# Designing a minibinder against acylphosphatase

The target is acylphosphatase: MTRRVRALVSGDVQGVGYRWFVRGRAQERGLGGSATNLADGRVEVVLEGPDDDVLAVLRGLTGPDAAGRPTGADVVDEDPQSESGFRTG

The starting binder is: SMEKVKELLENVRKNLKKAGADDDQLDPLIGGMYEMRHIVREAGEFEELKEKLRELGIKLLEKALEKLEKAIGKKLSDEVKEIVIEAFKEVLSQ

The two are predicted to dock like this:
């Protein structure tokens, strides 16, 4: 039931608190992963943990309560890496 | 509304960048505002608790602005601080 996803989030998402927003949602559910500002203006979000918790956080990444103005996300599944803790970069 | 919040926070970003802040300084500041809103919402129908959490949030923001001033090496004007504080009050009301 462990799932890992990588989401490339587009929109006005850098310098607007987005990485910290994602961190808070992930930490609340105990998920591992990261949120990283990319040079192309997107934020790369990795989430790993129980399937239902990963999906819940993923749905919020572009929701109306998200920081900034996310416009979409390109999401892929990955093999779990047993990652704990959540980092921003 | 959330649109009003996002407009106010865009103005915050503009003013703080003009003062010398970068994205790595803005993300924790603005992200902390959203984290505090989440905490206030989690108090549900307990309105006295929500108001105390909002008051705490404002005090924490004031400390975060002092840290930002140290990091950028200059004091923010009272006008800029008011822009930030008023935006955060709107965030906490949503």
């Amino acid at each position: 039931m462990t799932r890992r996803v990588r989401a490339l989030v587009s929109g006005d998402v850098q310098g607007v608190g987005y990485r910290w927003f994602v961190r808070g949602r992930a930490q609340e559910r105990g998920l591992g992963g990261s949120a990283t500002n990319l040079a192309d203006g997107r934020v790369e979000v990795v989430l790993e943990g129980p399937d239902d918790d990963v999906l819940a956080v993923l749905r919020g990444l572009t929701g109306p309560d998200a920081a900034g103005r996310p416009t979409g996300a390109d999401v892929v599944d990955e093999d779990p890496q047993s990652e704990s803790g959540f980092r921003t970069g | 509304s959330m649109e009003k919040v996002k407009e106010l926070l865009e103005n915050v970003r503009k003013n703080l960048k003009k003062a010398g802040a970068d994205d790595d300084q803005l993300d924790p500041l603005i992200g902390g505002m959203y984290e505090m809103r989440h905490i206030v919402r989690e108090a549900g129908e307990f309105e006295e608790l929500k108001e105390k959490l909002r008051e705490l949030g404002i005090k924490l923001l004031e400390k975060a602005l002092e840290k930002l001033e140290k990091a950028i090496g200059k004091k923010l004007s009272d006008e800029v601080k008011e822009i930030v504080i008023e935006a955060f009050k709107e965030v906490l009301s949503q």

All structures and binding effects here are model predictions, and experiments might show something different.

## The edge near target Asp65

The first step, R41M, replaces a helix 2 arginine that forms a salt bridge with target Asp65. The result is a predicted gain, and the variant becomes the current lead. Met41 makes no steady target contact, binder Arg37 also releases Asp65, and binder Met2 packs there instead. The benefit may come from this rearrangement.

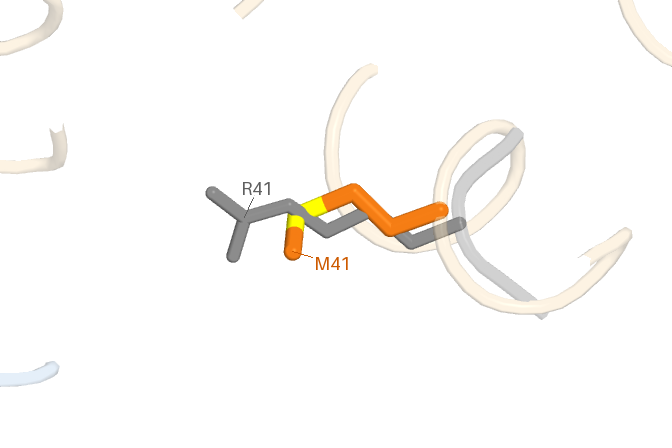
Close-up of R41M with the old binder laid onto the new pose, the old side chain gray and the new orange; target residues, blue in close-ups, are too distant to be drawn. Here and below, any dashes link polar atoms that lie close in one sampled model; the text counts only contacts that most of the models share.

## The Gln14–Trp20 segment and neighboring Arg69

R13K/P28A alters binder Arg13, which hydrogen-bonds to the backbone of target Gln14 and Gly15, and Pro28, which rests on target Trp20. A large predicted loss follows. Lys13 keeps the Gln14 bond, loses the Gly15 bond and pairs with target Asp12, while Ala28 still touches Trp20. Proline's rigid ring may matter, but this step cannot separate the substitutions.

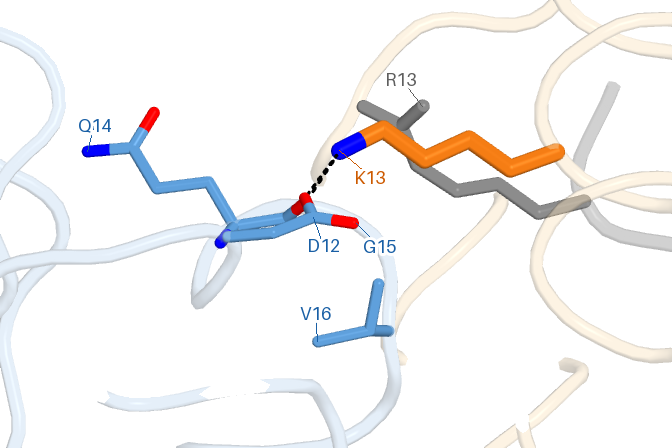
R13K with target Asp12, Gln14, Gly15 and Val16.

In E10M/L26V, binder Glu10 starts out paired with target Arg69, close to the like-charged Asp12, and Leu26 lies against target Gly15. The pair gives a predicted loss. Met10 packs on target Asp12, Gly68 and Arg69 but cannot form a salt bridge, and the shorter Val26 hardly reaches Gly15. Either could be responsible.

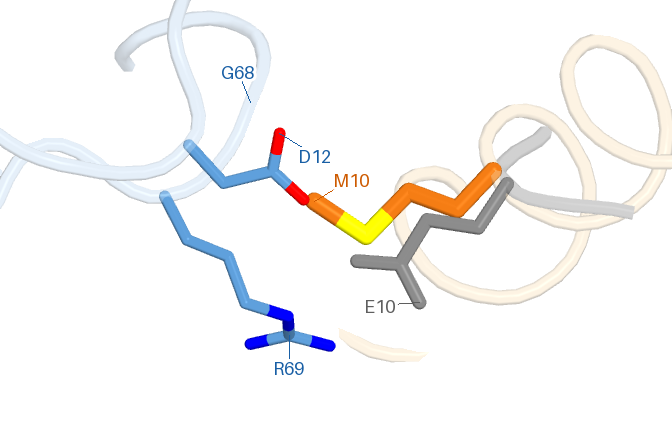
E10M with target Asp12, Gly68 and Arg69.

D23S/I30N changes helix 2 residues that contact target Gly15 (Asp23) and Val16 and Gly17 (Ile30). This too is a predicted loss. Ser23 shifts to target Gln14, while Asn30 bonds to the Gly15 backbone and leaves Gly17. The new hydrogen bond may be poor compensation for isoleucine's nonpolar packing.

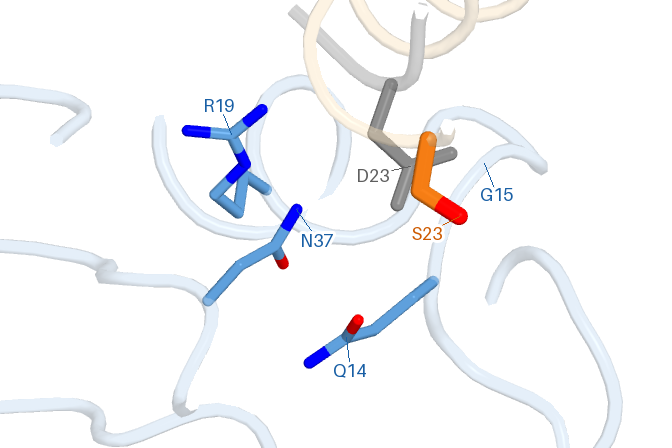
D23S with target Gln14, Gly15, Arg19 and Asn37.

I30Y/G31I replaces the same isoleucine and binder Gly31, which only grazes target Gly17 and Trp20. The predicted loss is large, and no reliable binding arrangement emerges. Enlarging both residues plausibly crowds a place where the helix runs close to the target.

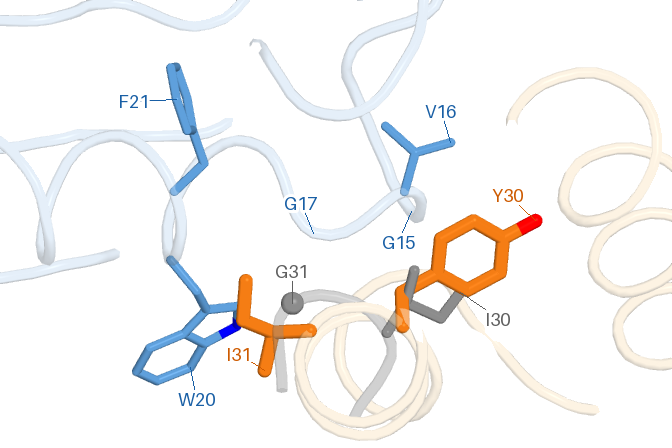
I30Y/G31I with target Gly15, Val16, Gly17, Trp20 and Phe21.

E3G removes a helix 1 glutamate that forms a salt bridge with target Arg69. This substitution alone causes a large predicted loss. Gly3 scarcely touches Arg69, and binder Lys6 stops packing on it too. The charge pair probably holds this end of the interface together, although glycine may also loosen the helix.

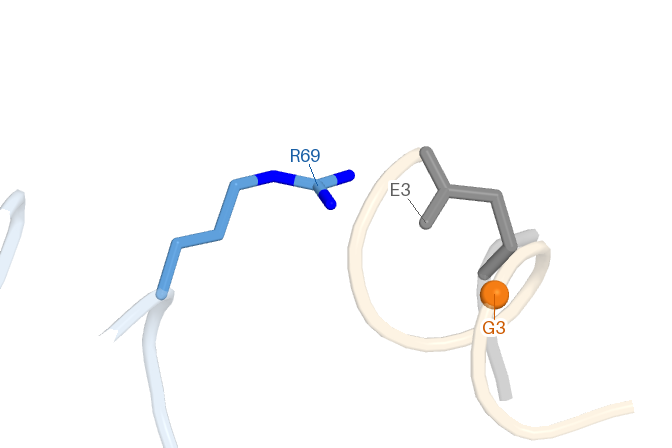
E3G with target Arg69.

## The helix bearing target Arg25 and Glu28

H38R/L49V changes binder His38 in helix 2 and Leu49 in helix 3, neither of which steadily contacts the target in the current lead. A predicted gain results, and both substitutions are carried forward. Arg38 forms a salt bridge with target Glu28 and packs on Arg25 despite their like charges, while Val49 makes no steady contact. The bridge is a plausible cause, but an internal effect of Val49 cannot be excluded.

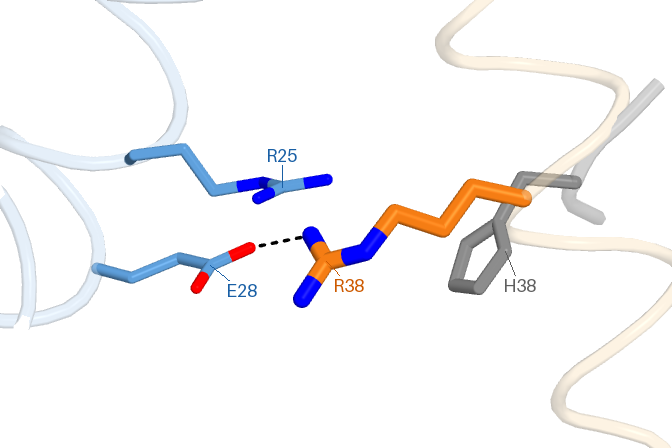
H38R with target Arg25 and Glu28.

## The Gly17–Trp20 backbone and the Pro64–Arg69 loop

M2Y/D27F replaces binder Met2, which lies on target Asp65, and Asp27, which accepts backbone hydrogen bonds from target Gly17 through Trp20 and pairs with Arg19. The outcome is a large predicted loss, with no dependable placement of the binder. Acylphosphatases use this backbone segment to cradle phosphate. A carboxylate suits such a site, whereas phenylalanine cannot supply those bonds, though Tyr2 may contribute to the loss.

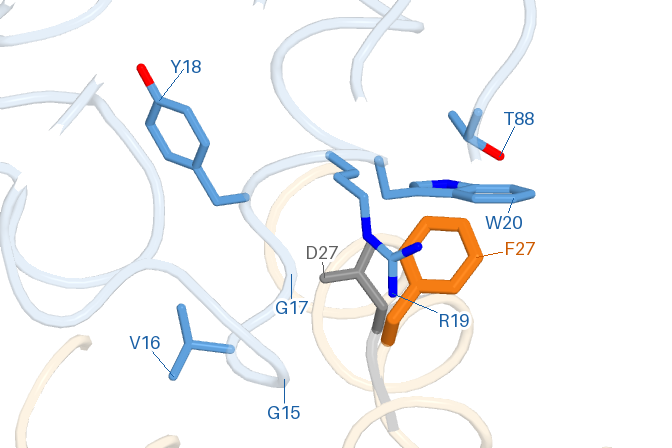
D27F, laid onto the earlier design's pose, with target Gly15 through Trp20 and Thr88.

K6Y replaces a helix 1 lysine that bonds to the backbone of target Pro64, Ala66 and Gly68 and packs on Arg69. The model returns a predicted loss. Tyr6 hydrogen-bonds to target Asp12 and packs on Gly68 and Arg69, but the loop's backbone bonds disappear, as does binder Glu10's bridge to Arg69. Lysine's amine seems better suited to this cluster of carbonyl oxygens.

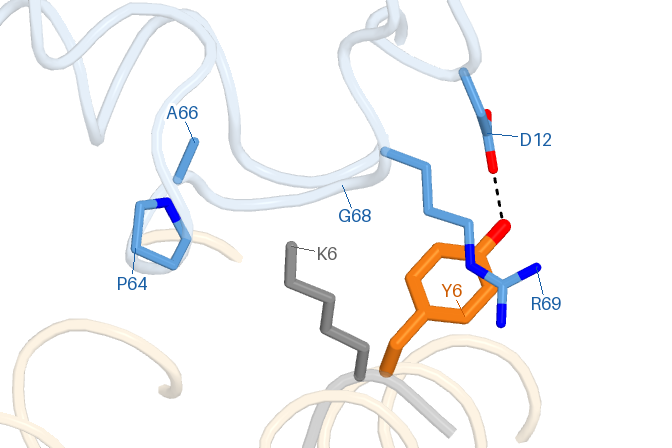
K6Y with target Asp12, Pro64, Ala66, Gly68 and Arg69.

## Contacts along binder helices 1 and 2

I30K/R38D puts a charge where binder Ile30 covers target Val16 and Gly17, and reverses the charge of Arg38, the partner of target Glu28. The predicted loss is large, and the complex is no longer modelled with confidence. Lys30 could be costly to bury, and Asp38 could repel Glu28.

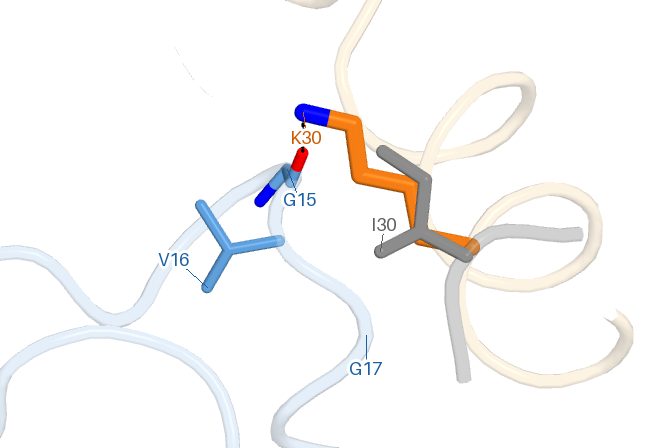
I30K with target Gly15, Val16 and Gly17.

E10W/Y34W replaces binder Glu10, paired with target Arg69, and Tyr34, which packs on target Ala67 and bonds to the Gly68 backbone. Together they bring a large predicted loss. Trp10 packs on target Asp12 and Val16, while Trp34 stays on Ala67 but bonds to the Val16 backbone instead. The larger rings apparently fail to make up for the lost links to Gly68 and Arg69.

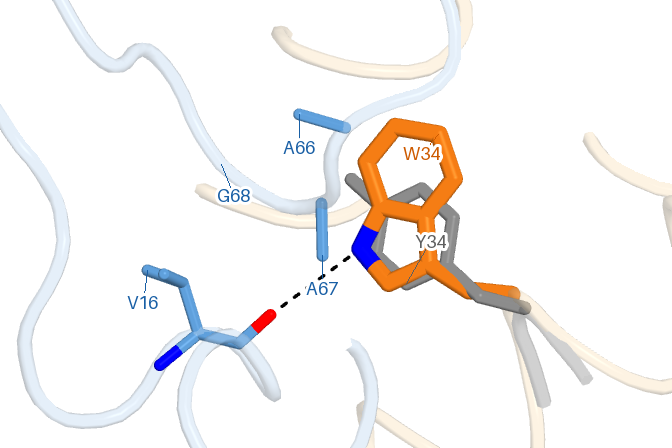
Y34W with target Val16, Ala66, Ala67 and Gly68.

D23Y/R38K alters binder Asp23, beside target Gly15, and Arg38, which touches target Arg25 and Glu28. Predicted binding is essentially unchanged, so the current lead stays. Tyr23 packs on target Gln14 and Gly15 and adds a backbone hydrogen bond with Arg19, while Lys38 preserves the Glu28 bridge. Both may be tolerated, or their effects may cancel.

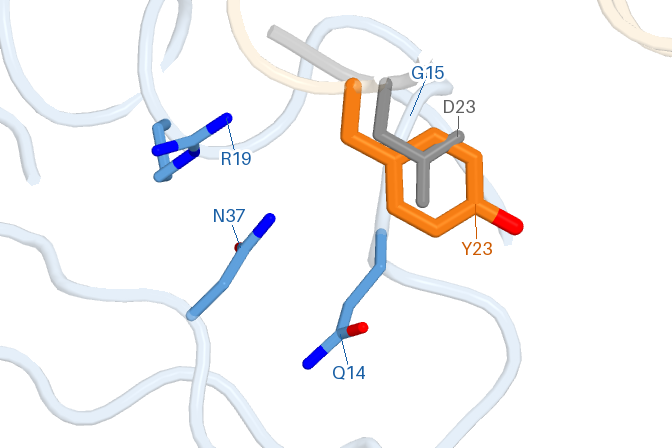
D23Y with target Gln14, Gly15, Arg19 and Asn37.

K6Y/D23N again replaces the lysine bonded to the target's Pro64–Gly68 backbone, along with the aspartate beside target Gly15. This time the predicted loss is large. Tyr6 behaves as before, and Asn23 still packs on Gly15. Comparison with K6Y alone points to an added cost from D23N, which the contacts do not explain.

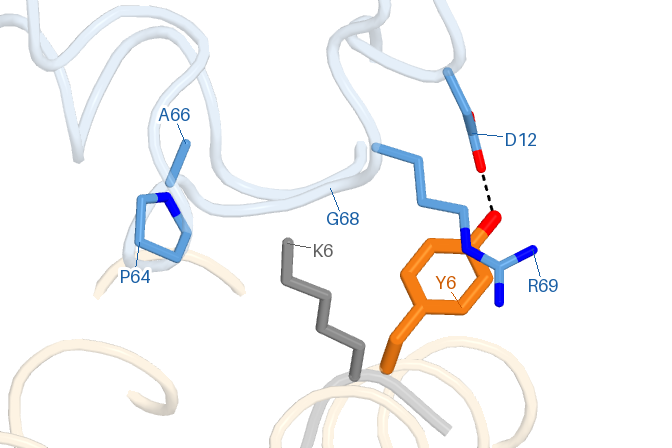
K6Y with target Asp12, Pro64, Ala66, Gly68 and Arg69.

E10K/R38F changes the binder's partners for target Arg69 and Glu28, respectively. The variant shows a predicted loss. Lys10 only brushes target Asp12, and Phe38 finds no steady contact. Both salt bridges are gone, which probably accounts for the result, though their shares are unknown.

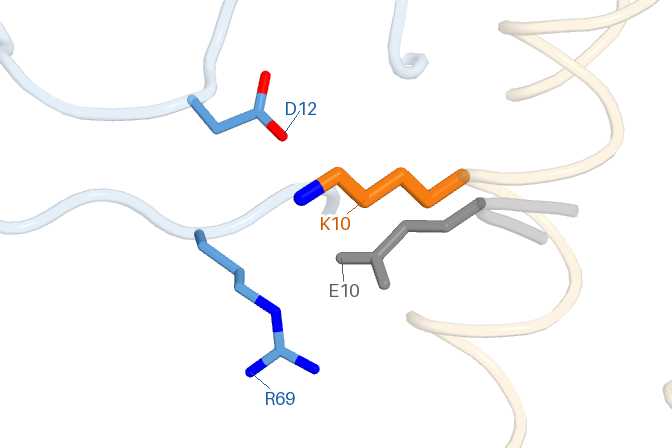
E10K with target Asp12 and Arg69.

E3D/I30E shortens binder Glu3, paired with target Arg69, and makes Ile30 acidic where it meets target Val16 and Gly17. A large predicted loss leaves the binder's position uncertain. Asp3 may fall short of Arg69, and Glu30 would place a charge against a nonpolar patch.

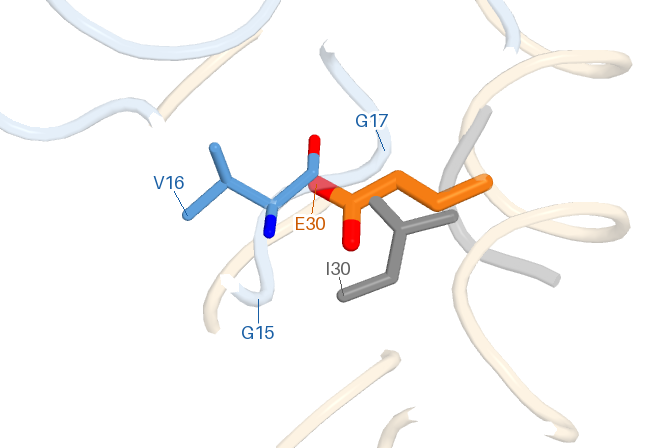
I30E with target Gly15, Val16 and Gly17.

## Around target Gln14 to Trp20

D27N turns the binder carboxylate that engages the target's Gly17–Trp20 backbone and Arg19 into an amide. On its own it produces a large predicted loss, without a credible bound structure. Asparagine is nearly the same size as aspartate, so the site probably needs the negative charge and a pair of accepting oxygens.

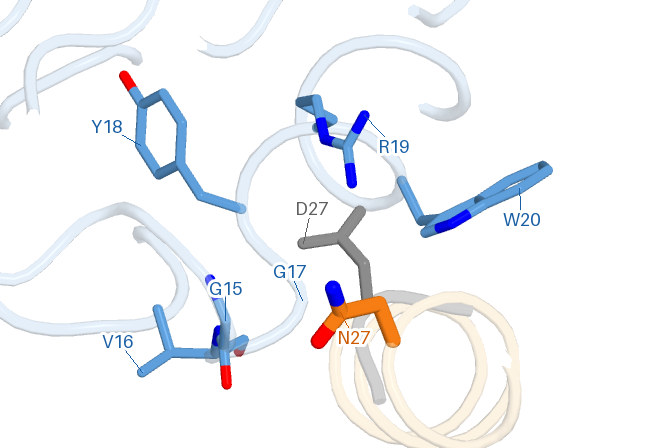
D27N with target Gly15 through Trp20.

D27Q/G31S replaces that aspartate and the nearby binder glycine that grazes target Gly17 and Trp20. Again there is a large predicted loss and no trustworthy pose. Glutamine is neutral and longer, consistent with a need for the carboxylate, while serine's own effect cannot be separated.

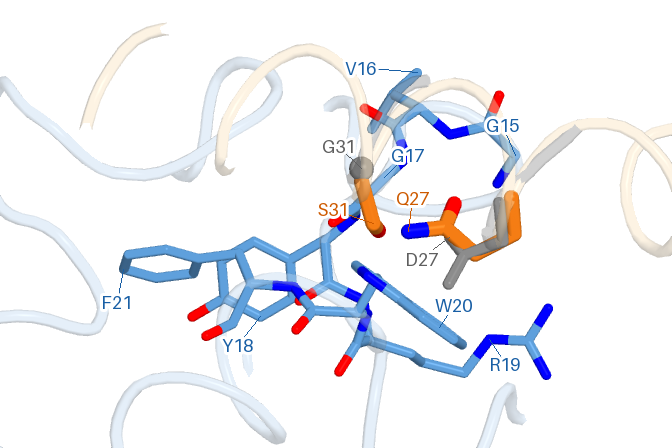
D27Q/G31S, laid onto the earlier design's pose, with target Gly15 through Phe21.

R13K/Q94N changes binder Arg13, which bonds to the backbone of target Gln14 and Gly15 and packs on Val16, and terminal Gln94, which has no steady target contact. The pair yields a predicted gain and becomes the current lead. Lys13 keeps the Gln14 bond and packs on Gly15 and Val16, while Asn94 stays out of the interface. These contacts do not clearly explain the gain. They do show that lysine can fit here, casting suspicion on P28A in the earlier pairing, although the background differs.

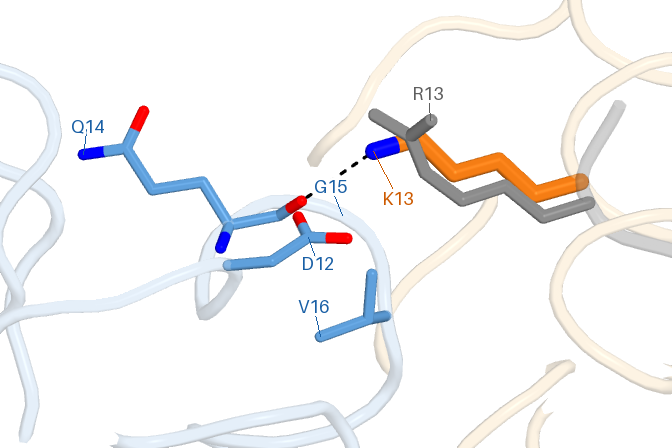
R13K with target Asp12, Gln14, Gly15 and Val16.

E3R/D27N replaces binder Glu3, paired with target Arg69, and Asp27, held by the target's Gly17–Trp20 backbone and Arg19. The combination suffers a large predicted loss. Arg3 makes no steady contact, and Asn27 only skims target Gly17, Arg19 and Trp20. Losing both acids is the likely reason, in keeping with the single substitutions at these positions.

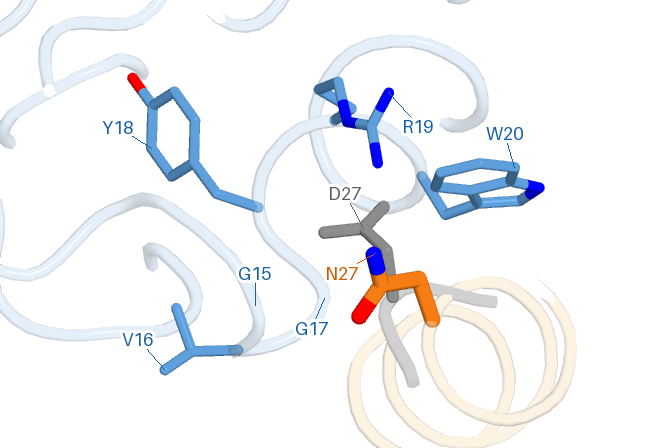
D27N with target Gly15 through Trp20.

## The resulting complex

The best design carries R13K/H38R/R41M/L49V/Q94N. It shows a large predicted gain over the start, and its interface is modelled with confidence.

Its sequence is: SMEKVKELLENVKKNLKKAGADDDQLDPLIGGMYEMRRIVMEAGEFEEVKEKLRELGIKLLEKALEKLEKAIGKKLSDEVKEIVIEAFKEVLSN

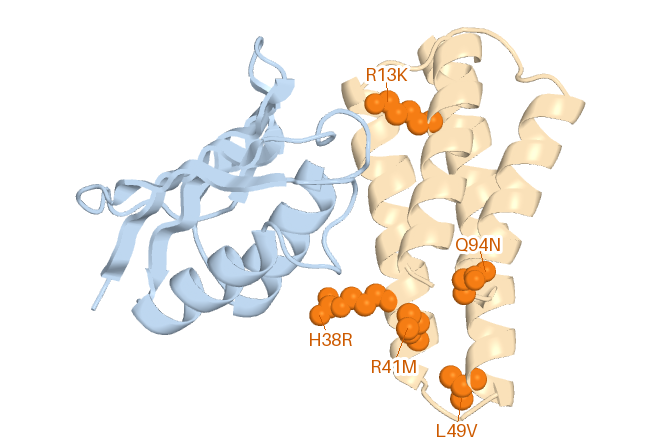
The final complex, with the target pale blue, the binder pale orange and side chains that differ from the start as orange spheres.

## What the target wants

The predictions favor an aspartate at binder position 27, facing the target's Gly17–Trp20 backbone and Arg19. They also favor Glu3 against target Arg69 and Lys6 against the backbone of the adjoining loop. Single substitutions support each of these choices.

Paired substitutions give less direct support for the rest. They favor binder Glu10 beside target Arg69, nonpolar Ile30 over target Val16 and Gly17, Pro28 on target Trp20, and Tyr34 against target Ala67 and Gly68. Binder position 38 appears to suit arginine or lysine reaching target Glu28, and position 13 accepts lysine along target Gln14–Val16.

The predictions argue against neutralizing binder positions 3 or 27, putting charge or extra bulk at 30 and 31, and trading well-placed polar contacts for aromatic packing. Not every salt bridge needs keeping, however, since methionine is favored over the arginine at binder position 41 that paired with target Asp65.